Antibody mutations against toluene 4-monooxygenase protein B

A phenylalanine on a loop of the target sat among heavy and light chain side chains in our starting model, and it makes a good landmark. The target was toluene 4-monooxygenase protein B from Actinomycetes, possibly a single domain of it, and the binder was an antibody Fv. Every structure and every shift in binding here came from computation, and none was checked by experiment.

The target sequence: MALLPLSAVFEHDFVSLLVAVDDADTVEVVGQKIAHHVVGRRLPASDAPVGIRHNGQVLAREARIGEAGVGPLDHVEAFFDE

The starting binder: VH: EVQLVQSGAEVKKPGASVKVSCKASGYTFTSYAIYWVRQAPGQGLEWIGEIFPKDGDTNFNEKFKSRATLTVDTSTSTAYLELSSLRSEDTAVYYCARYDDSAYWGQGTLVTVSS VL: DIQMTQSPSSLSASVGDRVTITCKASQNIAHLVAWFQQKPGKAPKGLIRSAFTLLSGVPSRFSGSGSGTDFTLTISSLQPEDFATYYCQQYLNEKYTFGQGTKVEIK

In silico complex, binder last:
Amino acid sequence: MALLPLSAVFEHDFVSLLVAVDDADTVEVVGQKIAHHVVGRRLPASDAPVGIRHNGQVLAREARIGEAGVGPLDHVEAFFDE
Amino acid sequence: EVQLVQSGAEVKKPGASVKVSCKASGYTFTSYAIYWVRQAPGQGLEWIGEIFPKDGDTNFNEKFKSRATLTVDTSTSTAYLELSSLRSEDTAVYYCARYDDSAYWGQGTLVTVSS
Amino acid sequence: DIQMTQSPSSLSASVGDRVTITCKASQNIAHLVAWFQQKPGKAPKGLIRSAFTLLSGVPSRFSGSGSGTDFTLTISSLQPEDFATYYCQQYLNEKYTFGQGTKVEIK
């Protein structure tokens, strides 16, 4: 279990953030951690689950972020998954 | 359409205060932050602070924290910047902005501080 | 405080030229950079967020690149409407600092 810093942006937000996650976190948990900083403050809330894109690819929700090919300071985009 | 309409130009003396308004329309006011930026004549852009209308939480540039107040009135969808203890170097155009994957800016408010 | 140093301060270019503007951050800020365009007498207009992501409605001739400390805005083929002043902005820790600006003028 190791700290994994991410350059994270939520889709439709302007401001990206440096968000620290656990490399053992699932993609779903990472999405929730990013959403915590943005939703209801700079973006409207939604009931939809939060997905993660990395290098243009949507990651599997159950995958562990560190095993999905996401490295330190990589850029990820969170989004409401319709 | 999203619009941010600011109050008119102000002329102030050193030591006074000024309050600039920014009326928002065309979107859910409480779902987006409002940013305040200024630009002195012939100079670059300088961030003052931001306010989150849902709870009134604020985040300031430390340079302005002791003199700037950011508030909102959610019933009128209006944000306010108040700057106190004005100096001649506070002469600038003051902008409000709201961002998403487009950037929306008010038209600017010229505040002139002259002795 | 994090400083953003733009270069050049100004440049002259012709329609059709490739224009490159750089910003250097005083520390590693990952991809936490935006770019703005401003014409005289107008409010700034956002161009790019997260170092490389174009904002909605921004022409594809604009691009951004870089990470860490060195960032670049490129206009691949300058158009008459692109003569303006350009600013980078960092937002690490949700504290915002603009570069001093780069004025792009007609040659």

Numbering runs sequentially along each chain. Our landmark, target F14, lay in a loop with H12, D13 and V15, next to strands carrying S7, L17, H75 and E77. Another target loop presented R41, R42, L43 and P44, mostly to the heavy chain. Each candidate added one mutation to the incumbent, the best design at that moment, and was compared with it.

Candidate 1. The light E94W variant's predicted grip on the target was far looser than before. In CDR-L3, the glutamate had rested against target L17 and formed a salt bridge with target R42. With tryptophan, no reliable pose emerged, so there were no new contacts to inspect. Perhaps its large, rigid double ring could not be accommodated here.

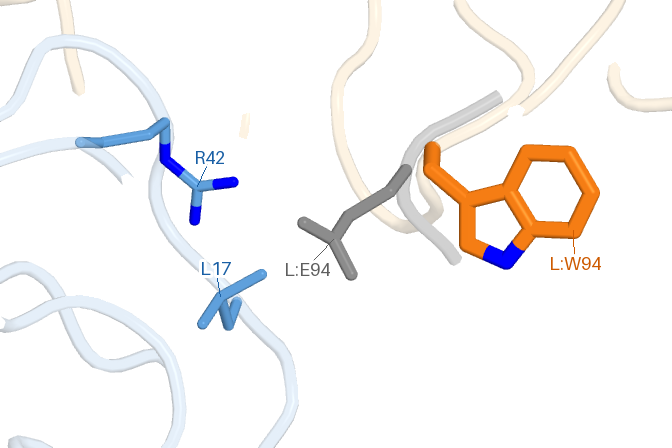
Light E94W laid onto the incumbent's pose near target L17 and R42, with the old side chain gray, the new one orange and target residues blue. Dashes in these pictures mark polar contacts in a single prediction; a bond that most other predictions lack is treated as absent in the text.

Candidate 2. The binder bearing light Y96K was predicted to underperform the incumbent by a wide margin. This CDR-L3 tyrosine had lain against target V15, and the lysine variant could not be placed with confidence. A plausible reading is that a flexible, positive side chain made a poor substitute for a ring beside a nonpolar valine.

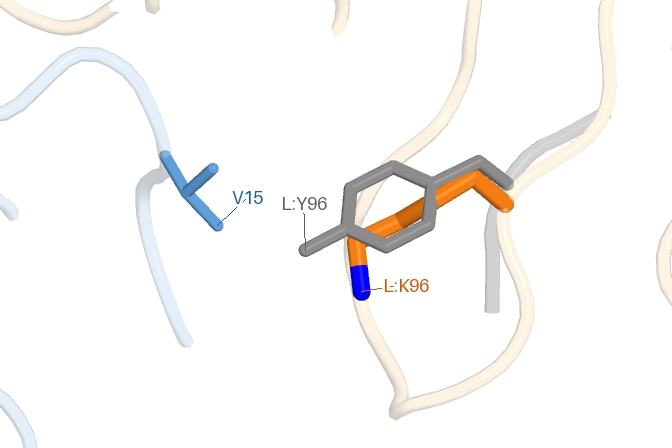
Light Y96K laid onto the incumbent's pose, with target V15.

Candidate 3. Introduced into this binder, light S50N was a large setback for predicted binding. The CDR-L2 serine had hydrogen-bonded to target S16, whereas asparagine only grazed target V9, H75 and E77. Heavy Y32 picked up target L43, but light H31 stopped packing against target S7, and light Y91 lost its hydrogen bond to target S16. The longer amide may have unsettled a spot suited to a small hydroxyl.

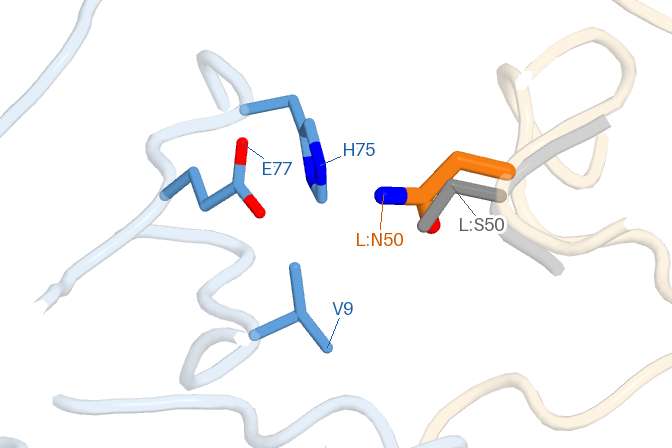
Light S50N, with the old binder laid onto the new pose, near target V9, H75 and E77.

Candidate 4. The light L92P variant's computed grip was essentially no tighter or looser than before. Leucine in CDR-L3 had touched target L18, while proline made no lasting contact, and the hydrogen bond from light Y91 to target S16 disappeared. Meanwhile, heavy Y35, E50 and F52 all engaged target R42. Either the leucine contact mattered little or those gains offset it.

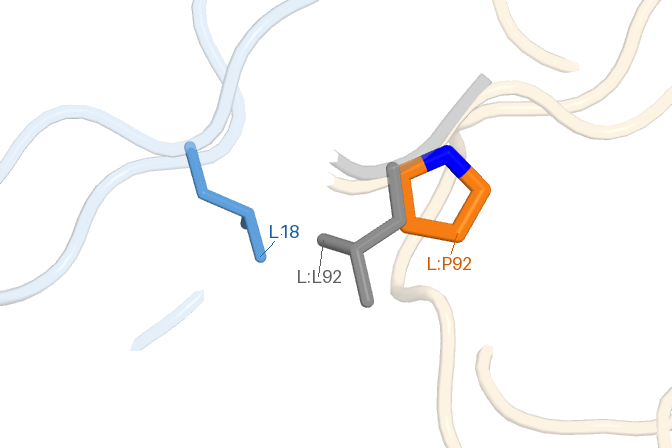
Light L92P beside target L18.

Candidate 5. The binder bearing light E94Y was expected to perform much like the incumbent. Tyrosine kept the contact with target L17 but gave up the salt bridge to target R42. That arginine gained hydrogen bonds with heavy Y35 and the backbone of heavy S31, and heavy Y32 reached target L43. The salt bridge therefore looked dispensable, which suggests that tryptophan's trouble had been size or shape.

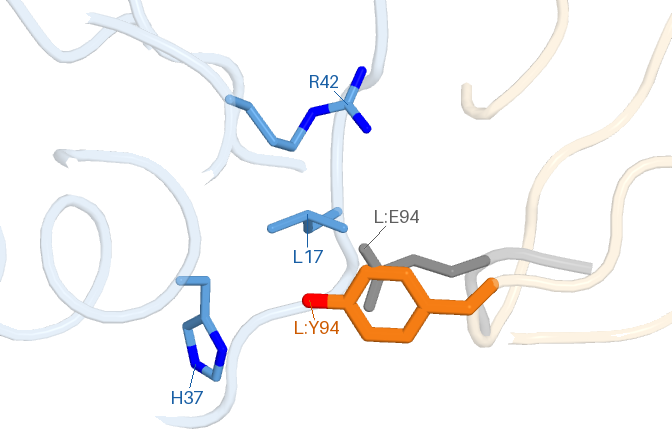
Light E94Y with target L17, H37 and R42.

Candidate 6. Introduced into CDR-L1, light L32V was a setback for modelled binding. Leucine had covered target S16 and L17, and the shorter valine reached only S16. Light Y91 lost its hydrogen bond to target S16, and light Y96 left target V15. Heavy Y35, E50 and F52 again engaged target R42, apparently without making up the difference. Leucine's reach seemed to matter here.

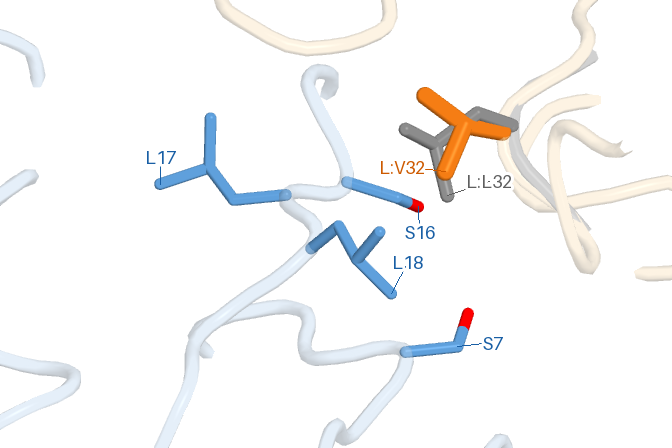
Light L32V with target S7, S16, L17 and L18.

Candidate 7. The heavy Y35Q variant's predicted grip was tighter than before, and it became the incumbent. The CDR-H1 tyrosine had only brushed target V15 and R42, and glutamine only brushed R42. Nearby, heavy E50 gained a salt bridge to that arginine, heavy F52 packed against it, and heavy Y32 met target L43. A slimmer side chain may have let the arginine settle, although these contacts had also appeared in candidates that brought no benefit.

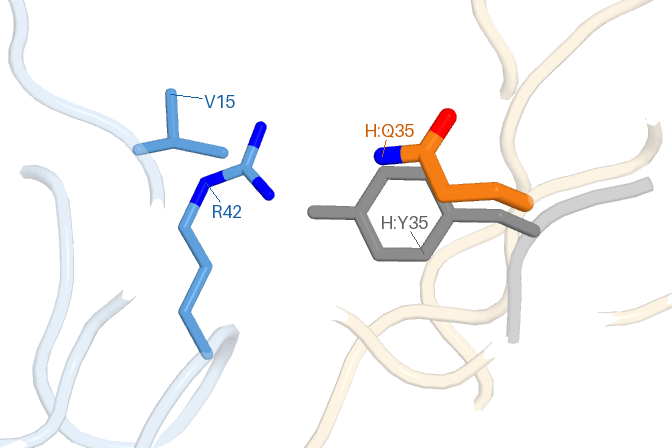
Heavy Y35Q near target V15 and R42.

Candidate 8. The binder bearing heavy S31V fell short of the incumbent in the prediction. The CDR-H1 serine had made backbone-to-backbone hydrogen bonds with target R42 and L43 and touched P44. Valine kept the R42 bond and the P44 contact but traded the L43 bond for packing, while light L32 lost a contact with target L18. Branching so close to the main chain may have disturbed the backbone pairing.

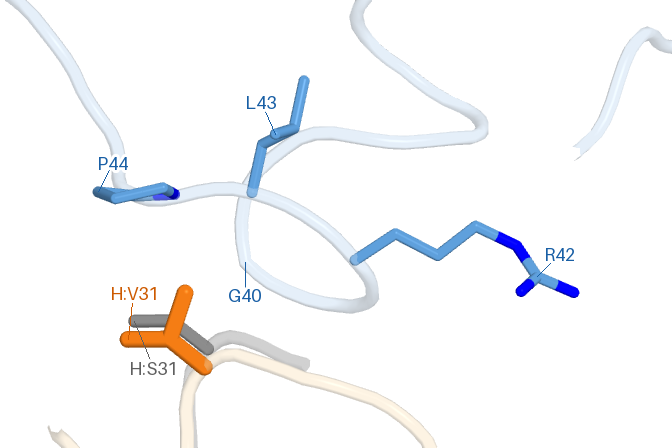
Heavy S31V with target G40, R42, L43 and P44.

Candidate 9. Introduced into CDR-H3, heavy D100T was an improvement for computed binding, and it was carried forward alongside heavy Y35Q. Aspartate and threonine alike barely reached target H12, D13 and F14, so the contacts did not explain the gain. Removing a negative charge near target D13 may have helped, or threonine may have better supported the shape of the binder's loop.

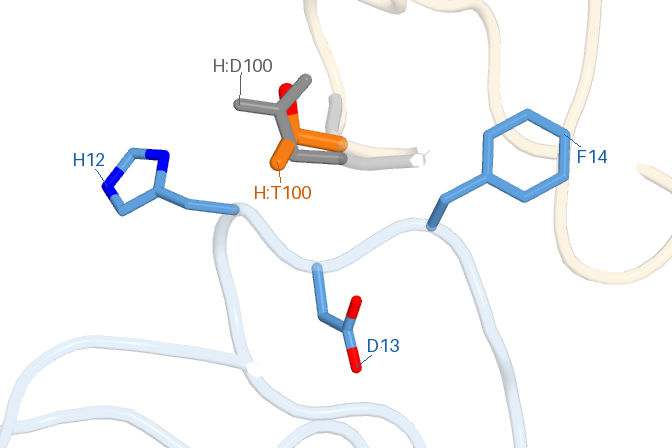
Heavy D100T near target H12, D13 and F14.

Candidate 10. The light Y96R variant's expected grip was far looser than before. By now the tyrosine both packed against target V15 and hydrogen-bonded to target R42. Arginine, like lysine earlier, yielded no trustworthy pose. Both removed a ring and put a positive charge near a target arginine, and either change could have been responsible.

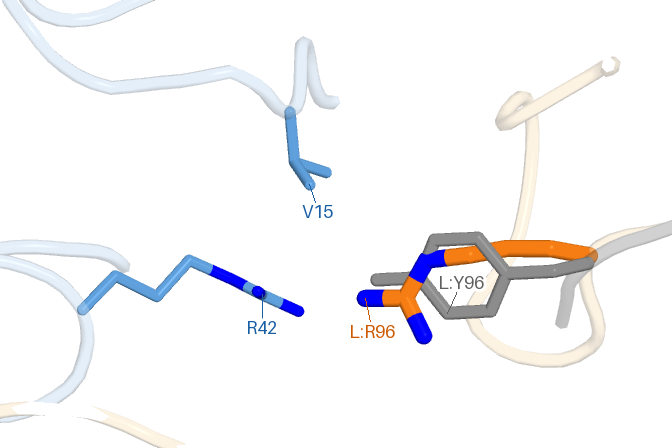
Light Y96R laid onto the incumbent's pose, with target V15 and R42.

Candidate 11. The binder bearing heavy T100N was predicted to underperform the incumbent. Asparagine made the same glancing approach to target H12, D13 and F14, and the model even added packing of heavy Y32 on target R42 and heavy K54 on target G40. Again the contacts offered no explanation. Since both residues are uncharged, threonine's compact, branched shape probably counted for something.

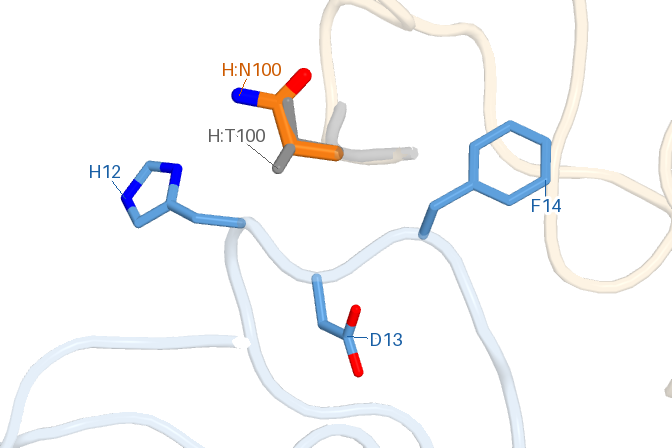
Heavy T100N near target H12, D13 and F14.

Candidate 12. Introduced into this binder, light Y96F was a neutral change for predicted binding, so the tyrosine stayed. Phenylalanine preserved the packing against target V15 and dropped the hydrogen bond to target R42. Taken with lysine and arginine, this suggested that an uncharged ring mattered and the hydroxyl was optional.

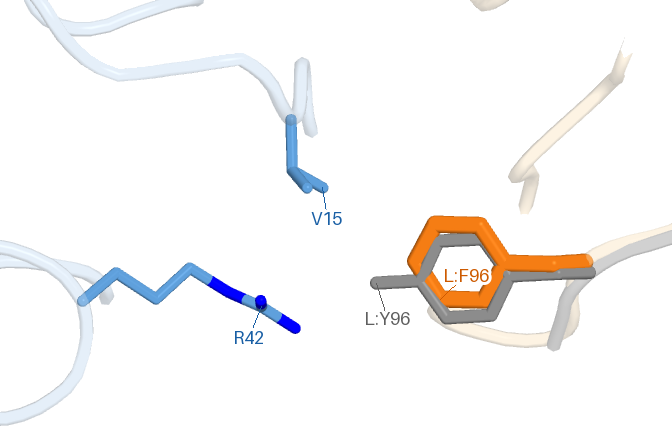
Light Y96F with target V15 and R42.

Candidate 13. The light Y91F variant's modelled grip was tighter than before, making it the new incumbent. In CDR-L3, tyrosine had packed against target V15 and S16, whereas phenylalanine packed against F14 and V15. Heavy Y99 also gained target V15, light L32 gained target S7, and light R49 hydrogen-bonded to the backbone of target F10. Light S50 lost its bond to target S16, and light E94 let go of target L17 and R42. Shedding the hydroxyl plausibly let the ring nestle against the two nonpolar target residues.

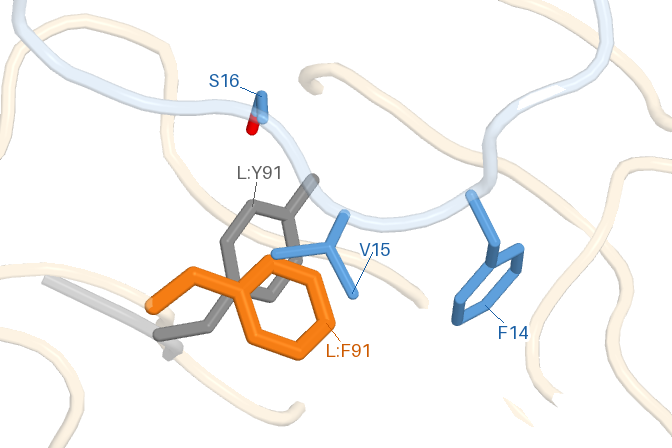
Light Y91F with target F14, V15 and S16.

Candidate 14. The binder bearing heavy S31W performed about like the incumbent in the computation and was not kept. Serine and tryptophan both made a backbone hydrogen bond with target L43 and touched P44. Bulk alone was thus unlikely to have been valine's problem, and this position seemed to work largely through its main chain.

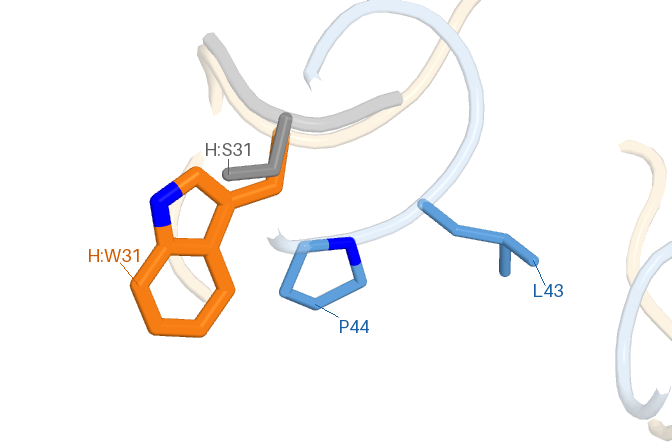
Heavy S31W with target L43 and P44.

Candidate 15. Introduced into the framework, light R49D was a severe setback for predicted binding. The arginine had packed against target V9 and F14, hydrogen-bonded to the backbone of F10 and D13, and formed a salt bridge with E77. The aspartate variant gave no dependable pose. Presumably the short acid could not span those partners and was repelled by target D13 and E77.

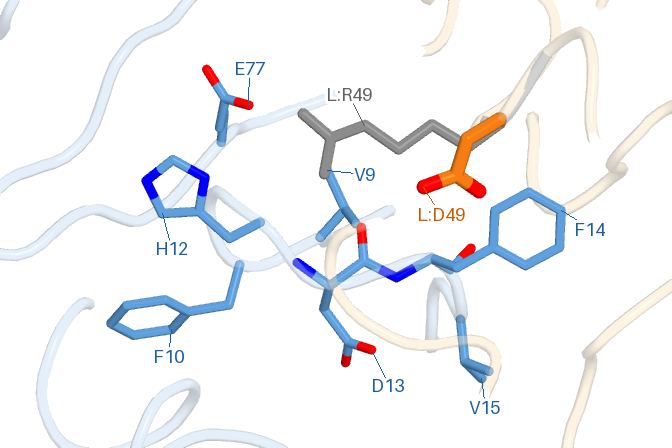
Light R49D laid onto the incumbent's pose, with target V9, F10, D13, F14 and E77 among the residues drawn.

The best design overall was candidate 13, carrying heavy Y35Q, heavy D100T and light Y91F. Its interface was modelled with confidence, and it was predicted to bind far better than the starting binder.

The final binder: VH: EVQLVQSGAEVKKPGASVKVSCKASGYTFTSYAIQWVRQAPGQGLEWIGEIFPKDGDTNFNEKFKSRATLTVDTSTSTAYLELSSLRSEDTAVYYCARYTDSAYWGQGTLVTVSS VL: DIQMTQSPSSLSASVGDRVTITCKASQNIAHLVAWFQQKPGKAPKGLIRSAFTLLSGVPSRFSGSGSGTDFTLTISSLQPEDFATYYCQQFLNEKYTFGQGTKVEIK

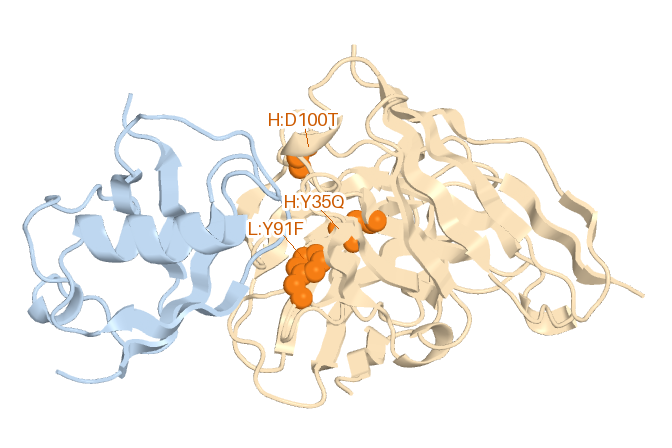
The whole final complex, with the target pale blue, the binder pale orange and the side chains that differ from the start as orange spheres.

So what did this target want? The predictions favored nonpolar surroundings for target F14 and V15, with phenylalanine at light 91 and an uncharged aromatic ring at light 96. They favored arginine at light 49 facing target E77, a small serine at light 50, and leucine's reach at light 32. In the heavy chain, they preferred glutamine at 35 and threonine at 100, though neither made firm contact, and an intact backbone bond from 31 to target L43.

Other contacts in the final model were never varied. Heavy Y99 and light A34, F36 and L55 surrounded target F14, heavy D101 held target H12, and heavy D57 and E50 paired with target R41 and R42 respectively.

The predictions argued against an acid at light 49, a positive charge at light 96, tryptophan at light 94, asparagine at light 50 or heavy 100, and valine at light 32 or heavy 31. Above all, they favored side chains that fitted their surroundings, since extra contacts alone did not reliably improve a design.